Client: Which surface of the target does my nanobody cover? The target is a DUF2442 domain-containing protein from unclassified Spirochaetota.

Target sequence: MLKIKDIKWVNGYKIKVLFDGNNEKICDLSDFLEKGDFVELKDISLFKQFRNTGLSIEWPNELDLSSDTLFYIGN

Starting nanobody: QVQLVESGGGLVQAGDSLRLACAASGIYSRIYSMGWFRQAPGKEREYIARIRIGDGGAYYADSVKGRYTISRDNAKNTAYLQMNSLKPEDTANYYCAAKTGGYSAIRTPDADYWGQGTQVTVSS

Predicted starting complex, target first:
């Protein structure tokens, strides 16, 4: 799985992800926020409390999303 | 395809420990997370714990926090559930689950793969 160097909030439900090898992508997570427990992240203050685990993005409500999924989503 | 085989269940007394194992065969590199659920007779399947295979990040249901530990050994393609201080209410069929979709929201029983279960019975 790709290593994540950094994750920054952009606006709304968009994040900027810097992958290993200086590849940077904008990931719009709006579609994921319609799925199961991910609907909880529609609360923007909770959405913004993400952290980088190195191989995933993780939120305080114990949801996470893999680096490979972020890479696939990103532009 | 992934196949999951649980082992380590059995009959124990209250206060005892057990270690469950879930061996994964097939395309292990596709597994994002593994977890455990349990189901007692007449009850809904209950989320217990899950672990991200890549970094070992682990989560627990409140009902088992402090008593259960989930771990994995990627060299053996195996996840483990260490269950300590067992109580009669822990009696259930314990199911291993795996998710390949690149996210961990398996607190509901929507995993991609399930084991056949291993029975744990805790006598008083």

Consultant: It covers strands bearing the target's acidic Glu58, Glu62 and Asp64, and a helical patch with Phe32, Asp37, Phe38 and Glu40. Every structure and outcome here comes from computer prediction rather than experiment. Numbering runs sequentially along each chain, without an antibody scheme. Each round mutates the reference, meaning the best design so far.

Client: The first round takes binder Gly54 to Ala in CDR2 and Ala105 to Ser in CDR3. Gly54 grazes target Leu55, and Ala105 rests on target Phe38. Which way would binding move?

Consultant: Upward, by prediction, so both mutations are kept. Ser105 hydrogen-bonds to target Asp37, as do the backbones of binder Ile106 and Arg107, while Ala54 brushes target Met1 and Leu55. Firmer anchoring of CDR3 may explain it, though either mutation could contribute.

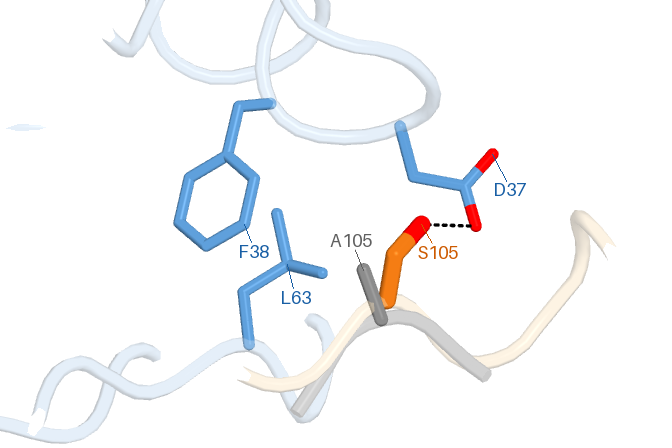
Ala105 to Ser near target Asp37, Phe38 and Leu63, with the old side chain gray, the new one orange and target residues blue. Only one of the repeated predictions is pictured each time, with dashes for its possible hydrogen bonds; the discussion ignores those that don't recur across predictions.

Client: Now binder Asp55 to Gln and Ser105 to Thr. Asp55 in CDR2 only skims target Thr53 and Ser56, and Ser105 bonds to Asp37. Does this make a better binder?

Consultant: Yes, in the model, and this becomes the reference. Gln55 hydrogen-bonds to target Thr53 and Ser56 and leans on Leu55. Thr105 has no lasting contact, but binder Ile106 settles against target Asp37. Either mutation could be responsible.

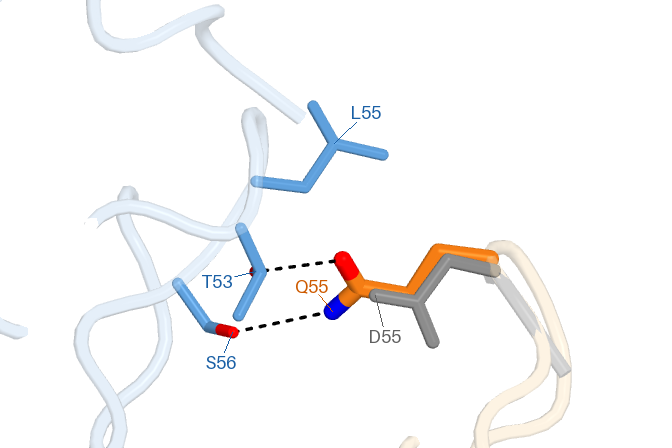
Asp55 to Gln beside target Thr53, Leu55 and Ser56.

Client: In CDR3, take Ile106 to Leu and Thr108 to Ser. Ile106 lies against target Asp37, Glu62 and Leu63, and Thr108 bonds to Asp37 through backbone and side chain. Would binding be unaffected?

Consultant: No, predicted binding drops sharply, and the reference stands. Leu106 loses steady contact, and Ser108 keeps only the backbone bond. Both mutations remove branching next to the backbone, which may loosen the loop.

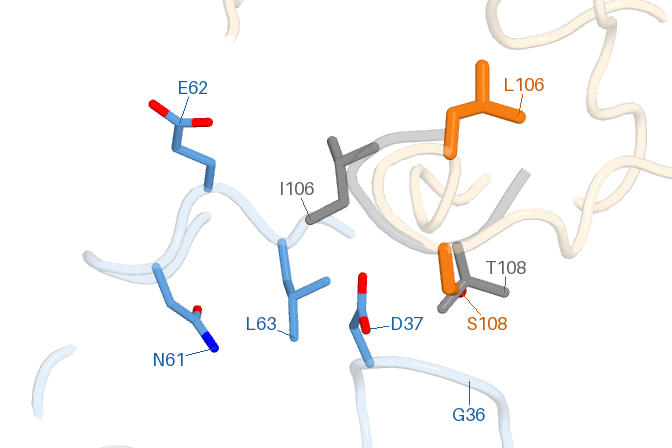
Ile106 to Leu and Thr108 to Ser near target Asp37, Glu62 and Leu63.

Client: In CDR2, take Arg52 to Gln and Gln55 to Leu. Arg52 forms salt bridges with target Glu58 and Asp64, though it sits near the target's positive Arg51. Gln55 bonds to Thr53 and Ser56. Where does binding go?

Consultant: Far downward, as modelled, so neither is kept. The binder cannot be placed reliably, leaving new contacts unknown. Losing a positive charge and a polar side chain together is a plausible cause.

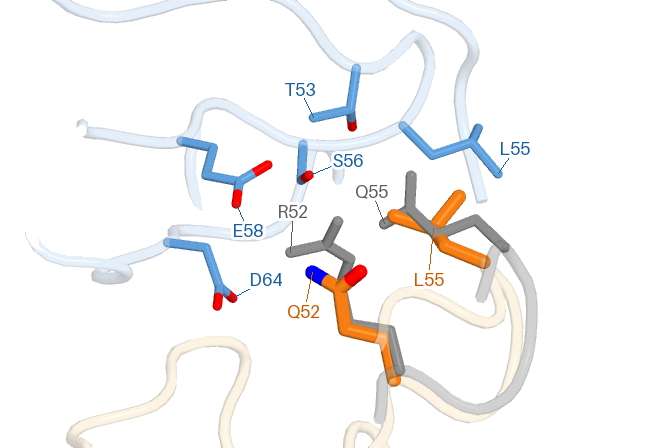
Arg52 to Gln and Gln55 to Leu near target Thr53, Ser56, Glu58 and Asp64.

Client: Do binder Gln55 to Ser and Thr108 to Ser improve things? Those residues bond to the target's Thr53 and Ser56, and to its Asp37, respectively.

Consultant: No, the predicted binder is much worse, with no trustworthy placement, and we discard it. Ser108 has now appeared in two poor designs, which casts suspicion on it without isolating it.

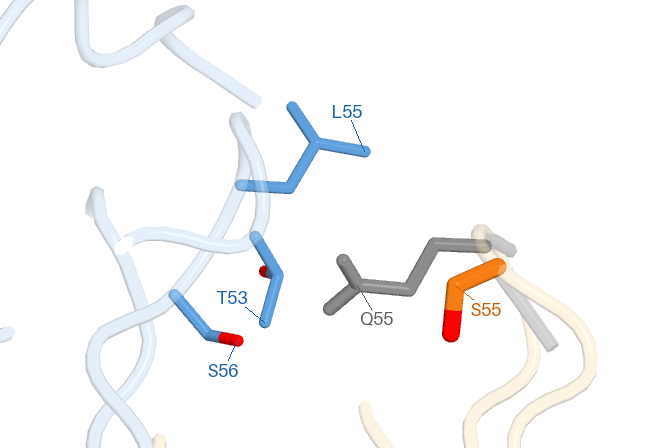
Gln55 to Ser beside target Thr53, Leu55 and Ser56.

Client: Consider Ile106 to Arg and Ala111 to Tyr in CDR3. Ile106 touches target Asp37, Glu62 and Leu63, while Ala111 makes no regular contact. Would binding stay the same?

Consultant: No, it is expected to rise, and both enter the reference. Arg106 forms salt bridges with target Asp37 and Glu40, while binder Arg107 gives up its Glu40 bridge and rests against Asp37. Tyr111 still has no steady partner. Matching this acidic patch is the likelier explanation, though an indirect effect of Tyr111 remains possible.

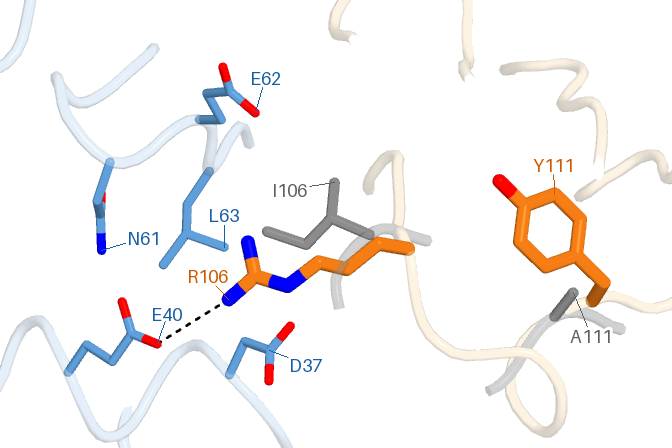
Ile106 to Arg and Ala111 to Tyr, with target Asp37, Glu40 and Glu62.

Client: What about binder Gln55 to Asp alone, restoring the starting residue? Gln55 contacts target Thr53, Leu55 and Ser56. In which direction would binding shift?

Consultant: The prediction moves upward, so Asp55 is carried forward. It keeps just the Thr53 hydrogen bond, and binder Tyr59 regains one to target Asp64. The shorter side chain may seat CDR2 better. This also hints that Thr105 drove the second round's gain, although the surroundings have since changed.

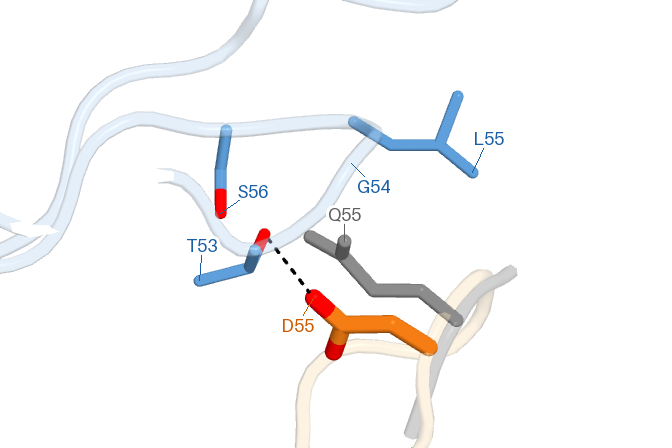
Gln55 to Asp beside target Thr53, Leu55 and Ser56.

Client: In CDR3, try Ser104 to Glu and Arg107 to Gly. Ser104 bonds to target Asp64 by side chain and backbone, and Arg107 leans on Asp37. Is that a better binder?

Consultant: No, a far worse one by prediction, and it is dropped. The model finds no dependable arrangement. Adding an acid beside Asp64 while removing a positive charge probably clashes with this negative surface.

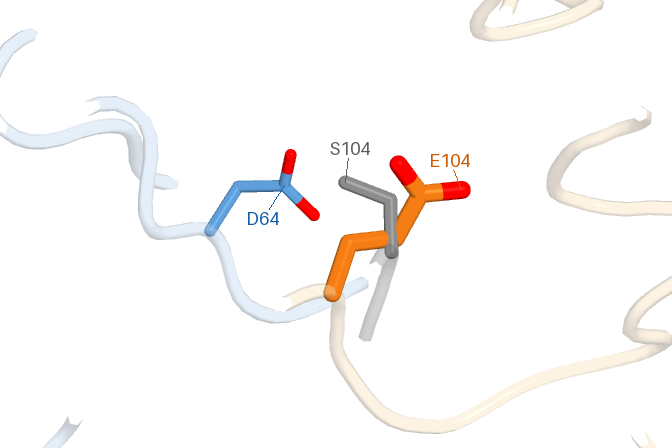
Ser104 to Glu beside target Asp64.

Client: Binder Ala54 lightly brushes target Met1 and Leu55. Would Ala54 to Tyr leave binding unchanged?

Consultant: No, computed binding falls, so Ala54 stays. The ring lies against target Met1, and the contacts don't explain the decline. This CDR2 position may simply suit a small residue.

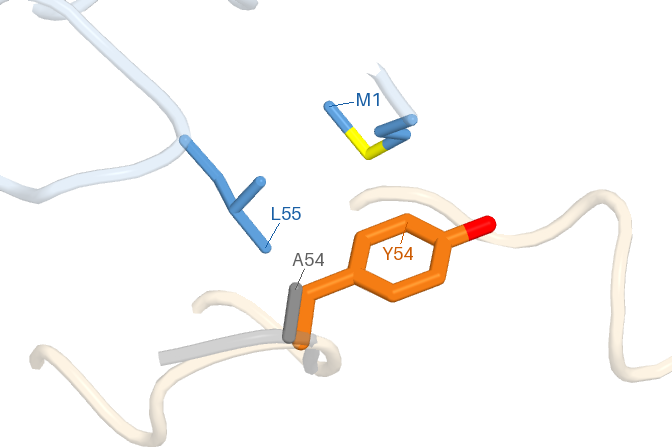
Ala54 to Tyr near target Met1 and Leu55.

Client: In CDR3, take Tyr103 to Ile and Ser104 to His. Tyr103 nestles among target Phe32, Phe38 and Leu65, and Ser104 bonds to Asp64. Which way does binding head?

Consultant: Steeply downward in the prediction, and the reference holds. Ile103 touches the same hydrophobic residues and His104 still bonds to Asp64. However, binder Asp55, Tyr59 and framework Lys65 lose their links to target Thr53, Asp64 and Glu62, respectively. The changed shapes may shift the whole binder.

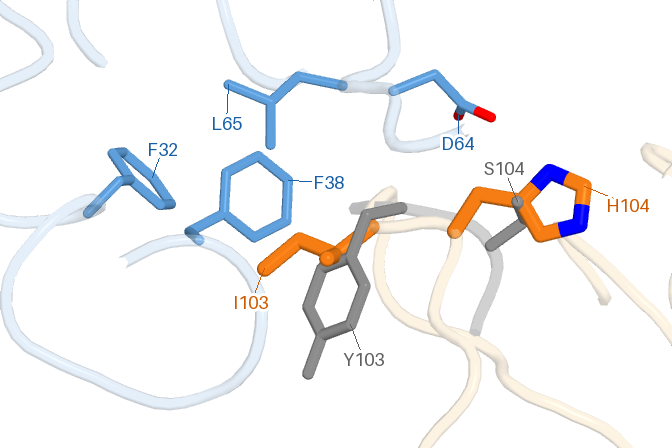
Tyr103 to Ile and Ser104 to His against target Phe32, Phe38, Asp64 and Leu65.

Client: Tyr59 in CDR2 hydrogen-bonds to target Glu58 and Asp64 and lies across Glu58 and Glu62. Does Tyr59 to Glu give a better binder?

Consultant: No, the modelled binder is much worse, so Tyr59 remains. Glu59 only touches Glu62, and the salt bridges from binder Lys65 to Glu62 and Arg106 to target Asp37 vanish. This single mutation removes the ring and hydroxyl and puts an acid among acids, all of which probably hurts.

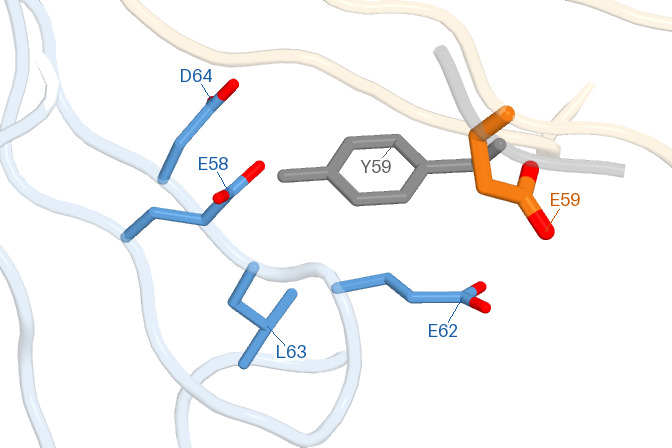
Tyr59 to Glu near target Glu58, Glu62 and Asp64.

Client: Take binder Arg52 to Leu and Arg106 to Gln. Arg52 pairs with target Glu58 and Asp64, and Arg106 with Asp37 and Glu40. Would binding be indifferent to that?

Consultant: No, predicted binding declines, and both arginines stay. Leu52 sits against Asp64 and Gln106 just reaches Asp37. Binder Arg107 picks up a salt bridge to Asp37, perhaps cushioning the lost charges.

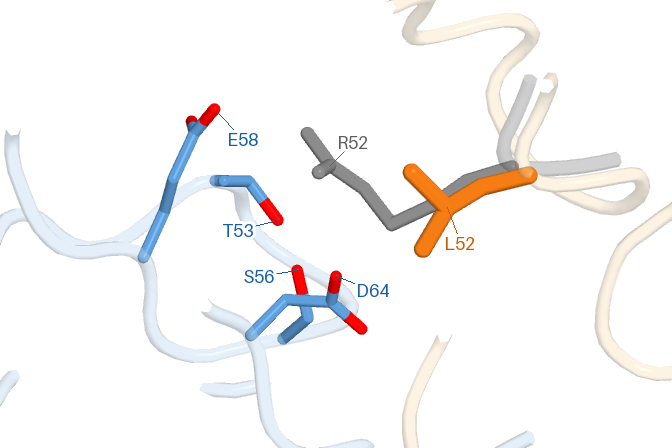
Arg52 to Leu near target Ser56, Glu58 and Asp64.

Client: How would binder Arg50 to Ser and Arg106 to Leu move binding? Arg50 in CDR2 bonds to the backbone of target Glu62, and Arg106 bridges to Asp37 and Glu40.

Consultant: Strongly downward, the model says, so neither is adopted. Ser50 has no stable partner. Leu106 meets Asp37 and bonds to it through the backbone, but cannot form salt bridges. Removing positive charge again seems costly, though the blame cannot be divided.

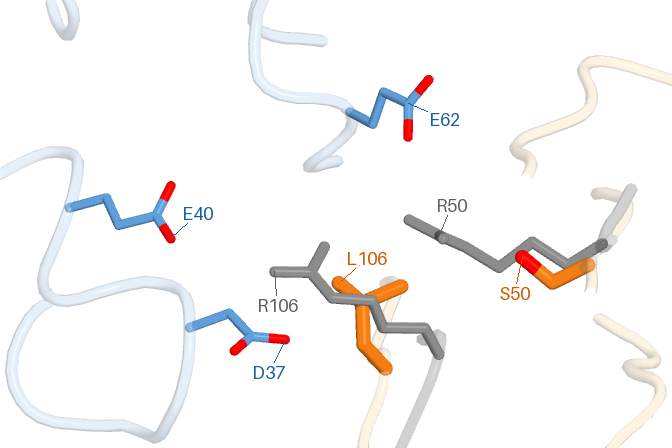
Arg106 to Leu and Arg50 to Ser near target Asp37, Glu40 and Glu62.

Client: Try binder Tyr32 to Arg and Arg52 to Phe. Tyr32 in CDR1 touches target Met1 and Ser66 and bonds to Asp64, while Arg52 bridges to Glu58 and Asp64. Is the binder any better?

Consultant: No, it is predicted to be far worse and is set aside. Arg32 keeps the Met1 and Ser66 contacts and forms a salt bridge with Asp64, while Phe52 only rests on Glu58. Binder Tyr59 and Lys65 lose bonds too. Relocating the charge apparently cannot replace the original arrangement.

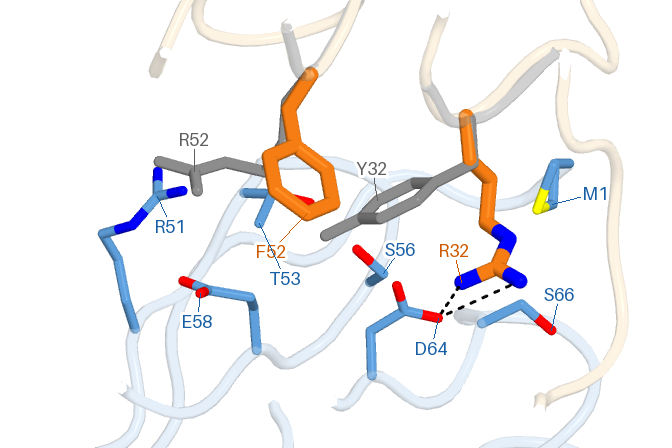
Tyr32 to Arg and Arg52 to Phe near target Met1, Glu58, Asp64 and Ser66, with the old binder laid onto the new pose.

Client: Take binder Tyr59 to Leu and Gly102 to Arg. Tyr59 engages target Glu58, Glu62 and Asp64, and Gly102 in CDR3 bonds to Ser66 through its backbone. Would binding hold steady?

Consultant: No, expected binding falls a long way, and the reference is unchanged. Arg102 retains a backbone bond to Ser66 and reaches target Thr69. Leu59, like Glu59, touches only Glu62. Losing tyrosine's hydrogen bonds fits both results, though Arg102 may also contribute.

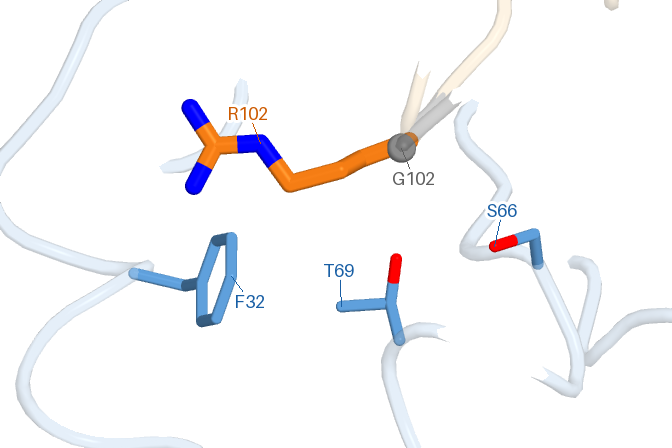
Gly102 to Arg near target Phe32, Ser66 and Thr69.

Client: Consider binder Arg52 to Lys and Arg107 to Gln. Arg52 bridges to target Glu58 and Asp64, and Arg107 rests on Asp37. What direction does binding take?

Consultant: Downward, as computed, so we keep neither. Lys52 bridges to Glu58 and bonds to target Ser56, but merely touches Asp64. Gln107 hydrogen-bonds to Asp37, while binder Arg106 loses target Glu40. Arginine's broad tip may span the acids better than lysine can, but the lost charge at 107 could matter too.

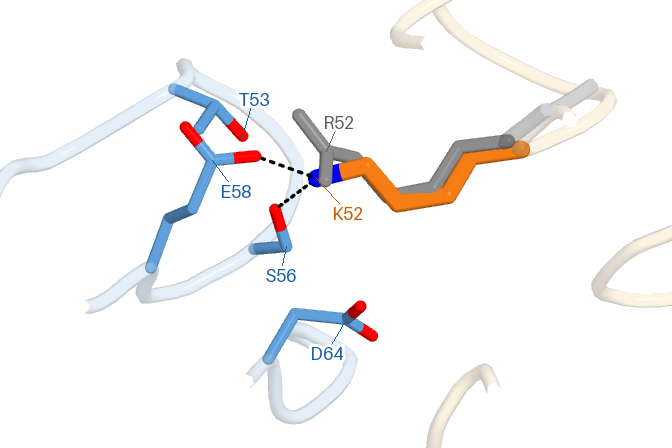
Arg52 to Lys near target Ser56, Glu58 and Asp64.

Client: Do binder Ser104 to Lys and Arg106 to Ser make an improvement? Ser104 bonds to target Asp64, and Arg106 pairs with Asp37 and Glu40.

Consultant: No, the prediction is much worse, and both are rejected. Lys104 forms a salt bridge with Asp64, and binder Arg107 takes over Asp37 and Glu40 as Ser106 makes only faint contact. Yet binder Tyr59 and Gly102 lose bonds to target Asp64 and Ser66. Bulk at 104 may be disruptive whatever its charge, though it always comes with another mutation.

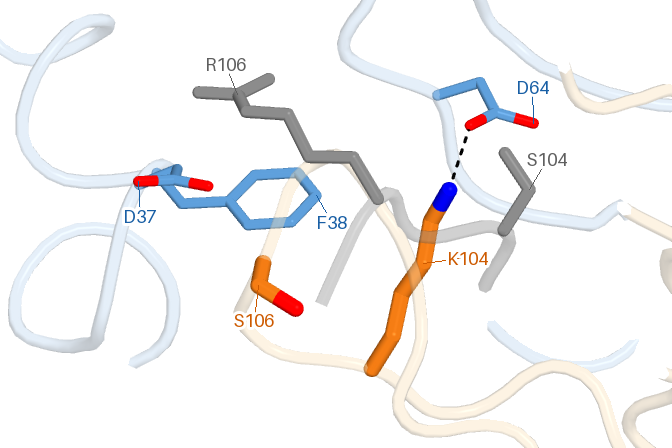
Ser104 to Lys and Arg106 to Ser near target Asp37, Phe38 and Asp64, with the old binder laid onto the new pose.

Client: Take binder Asp55 to Asn and Arg106 to Leu. Asp55 bonds to target Thr53, and Arg106 to Asp37 and Glu40. Is it true that binding would be unaffected?

Consultant: No, predicted binding drops heavily, and neither is retained. The binder's position is too uncertain to read contacts. Losing the Arg106 salt bridges is a likely cause, but Asn55 may share responsibility.

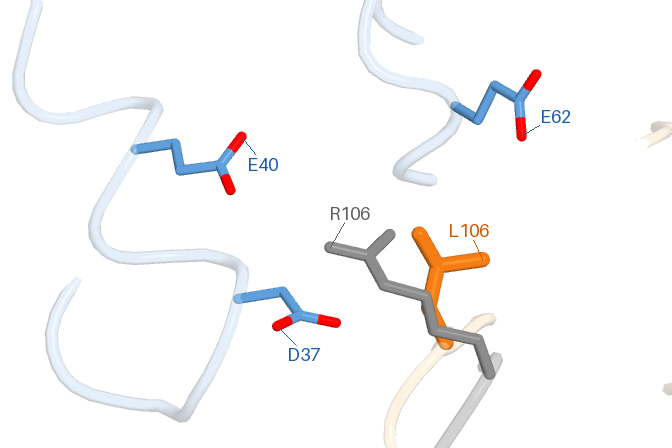
Arg106 to Leu near target Asp37, Glu40 and Glu62.

Client: Which design comes out best overall?

Consultant: The one from round seven, predicted to bind far better than the start, with a confidently modelled interface. It carries Gly54 to Ala, Ala105 to Thr, Ile106 to Arg and Ala111 to Tyr.

Final nanobody: QVQLVESGGGLVQAGDSLRLACAASGIYSRIYSMGWFRQAPGKEREYIARIRIADGGAYYADSVKGRYTISRDNAKNTAYLQMNSLKPEDTANYYCAAKTGGYSTRRTPDYDYWGQGTQVTVSS

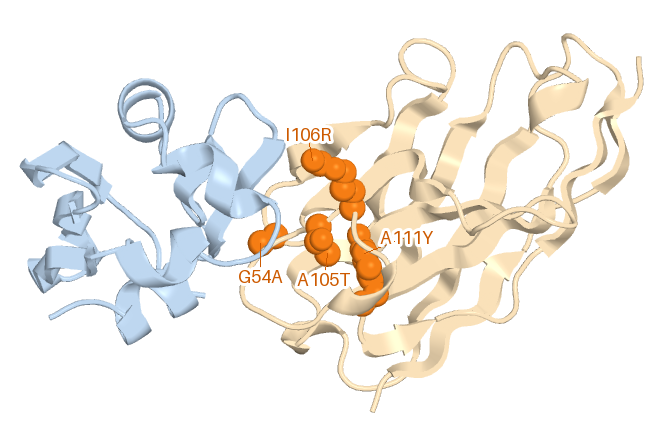
The final complex, with the target pale blue, the binder pale orange and side chains that differ from the start as orange spheres.

Client: What does this target want from a binder?

Consultant: The predictions favor positive charges and hydrogen-bond donors placed precisely against its acids. Binder Arg52 pairs with target Glu58 and Asp64, Arg106 with Asp37 and Glu40, and Arg50 and Lys65 engage Glu62, with Arg107 resting on Asp37. Binder Tyr32, Tyr59 and the small Ser104 bond to target Asp64. Binder Tyr103 covers the hydrophobic patch of Phe32, Phe38 and Leu65, while Gly102 meets the target's backbone at Ser66.

On the binder, the evidence from single mutations favors Tyr over Glu at 59, Ala over Tyr at 54 and Asp over Gln at 55. Paired mutations argue, less directly, against enlarging Ser104, trimming Thr108, removing the interface arginines or adding acids opposite the target's own.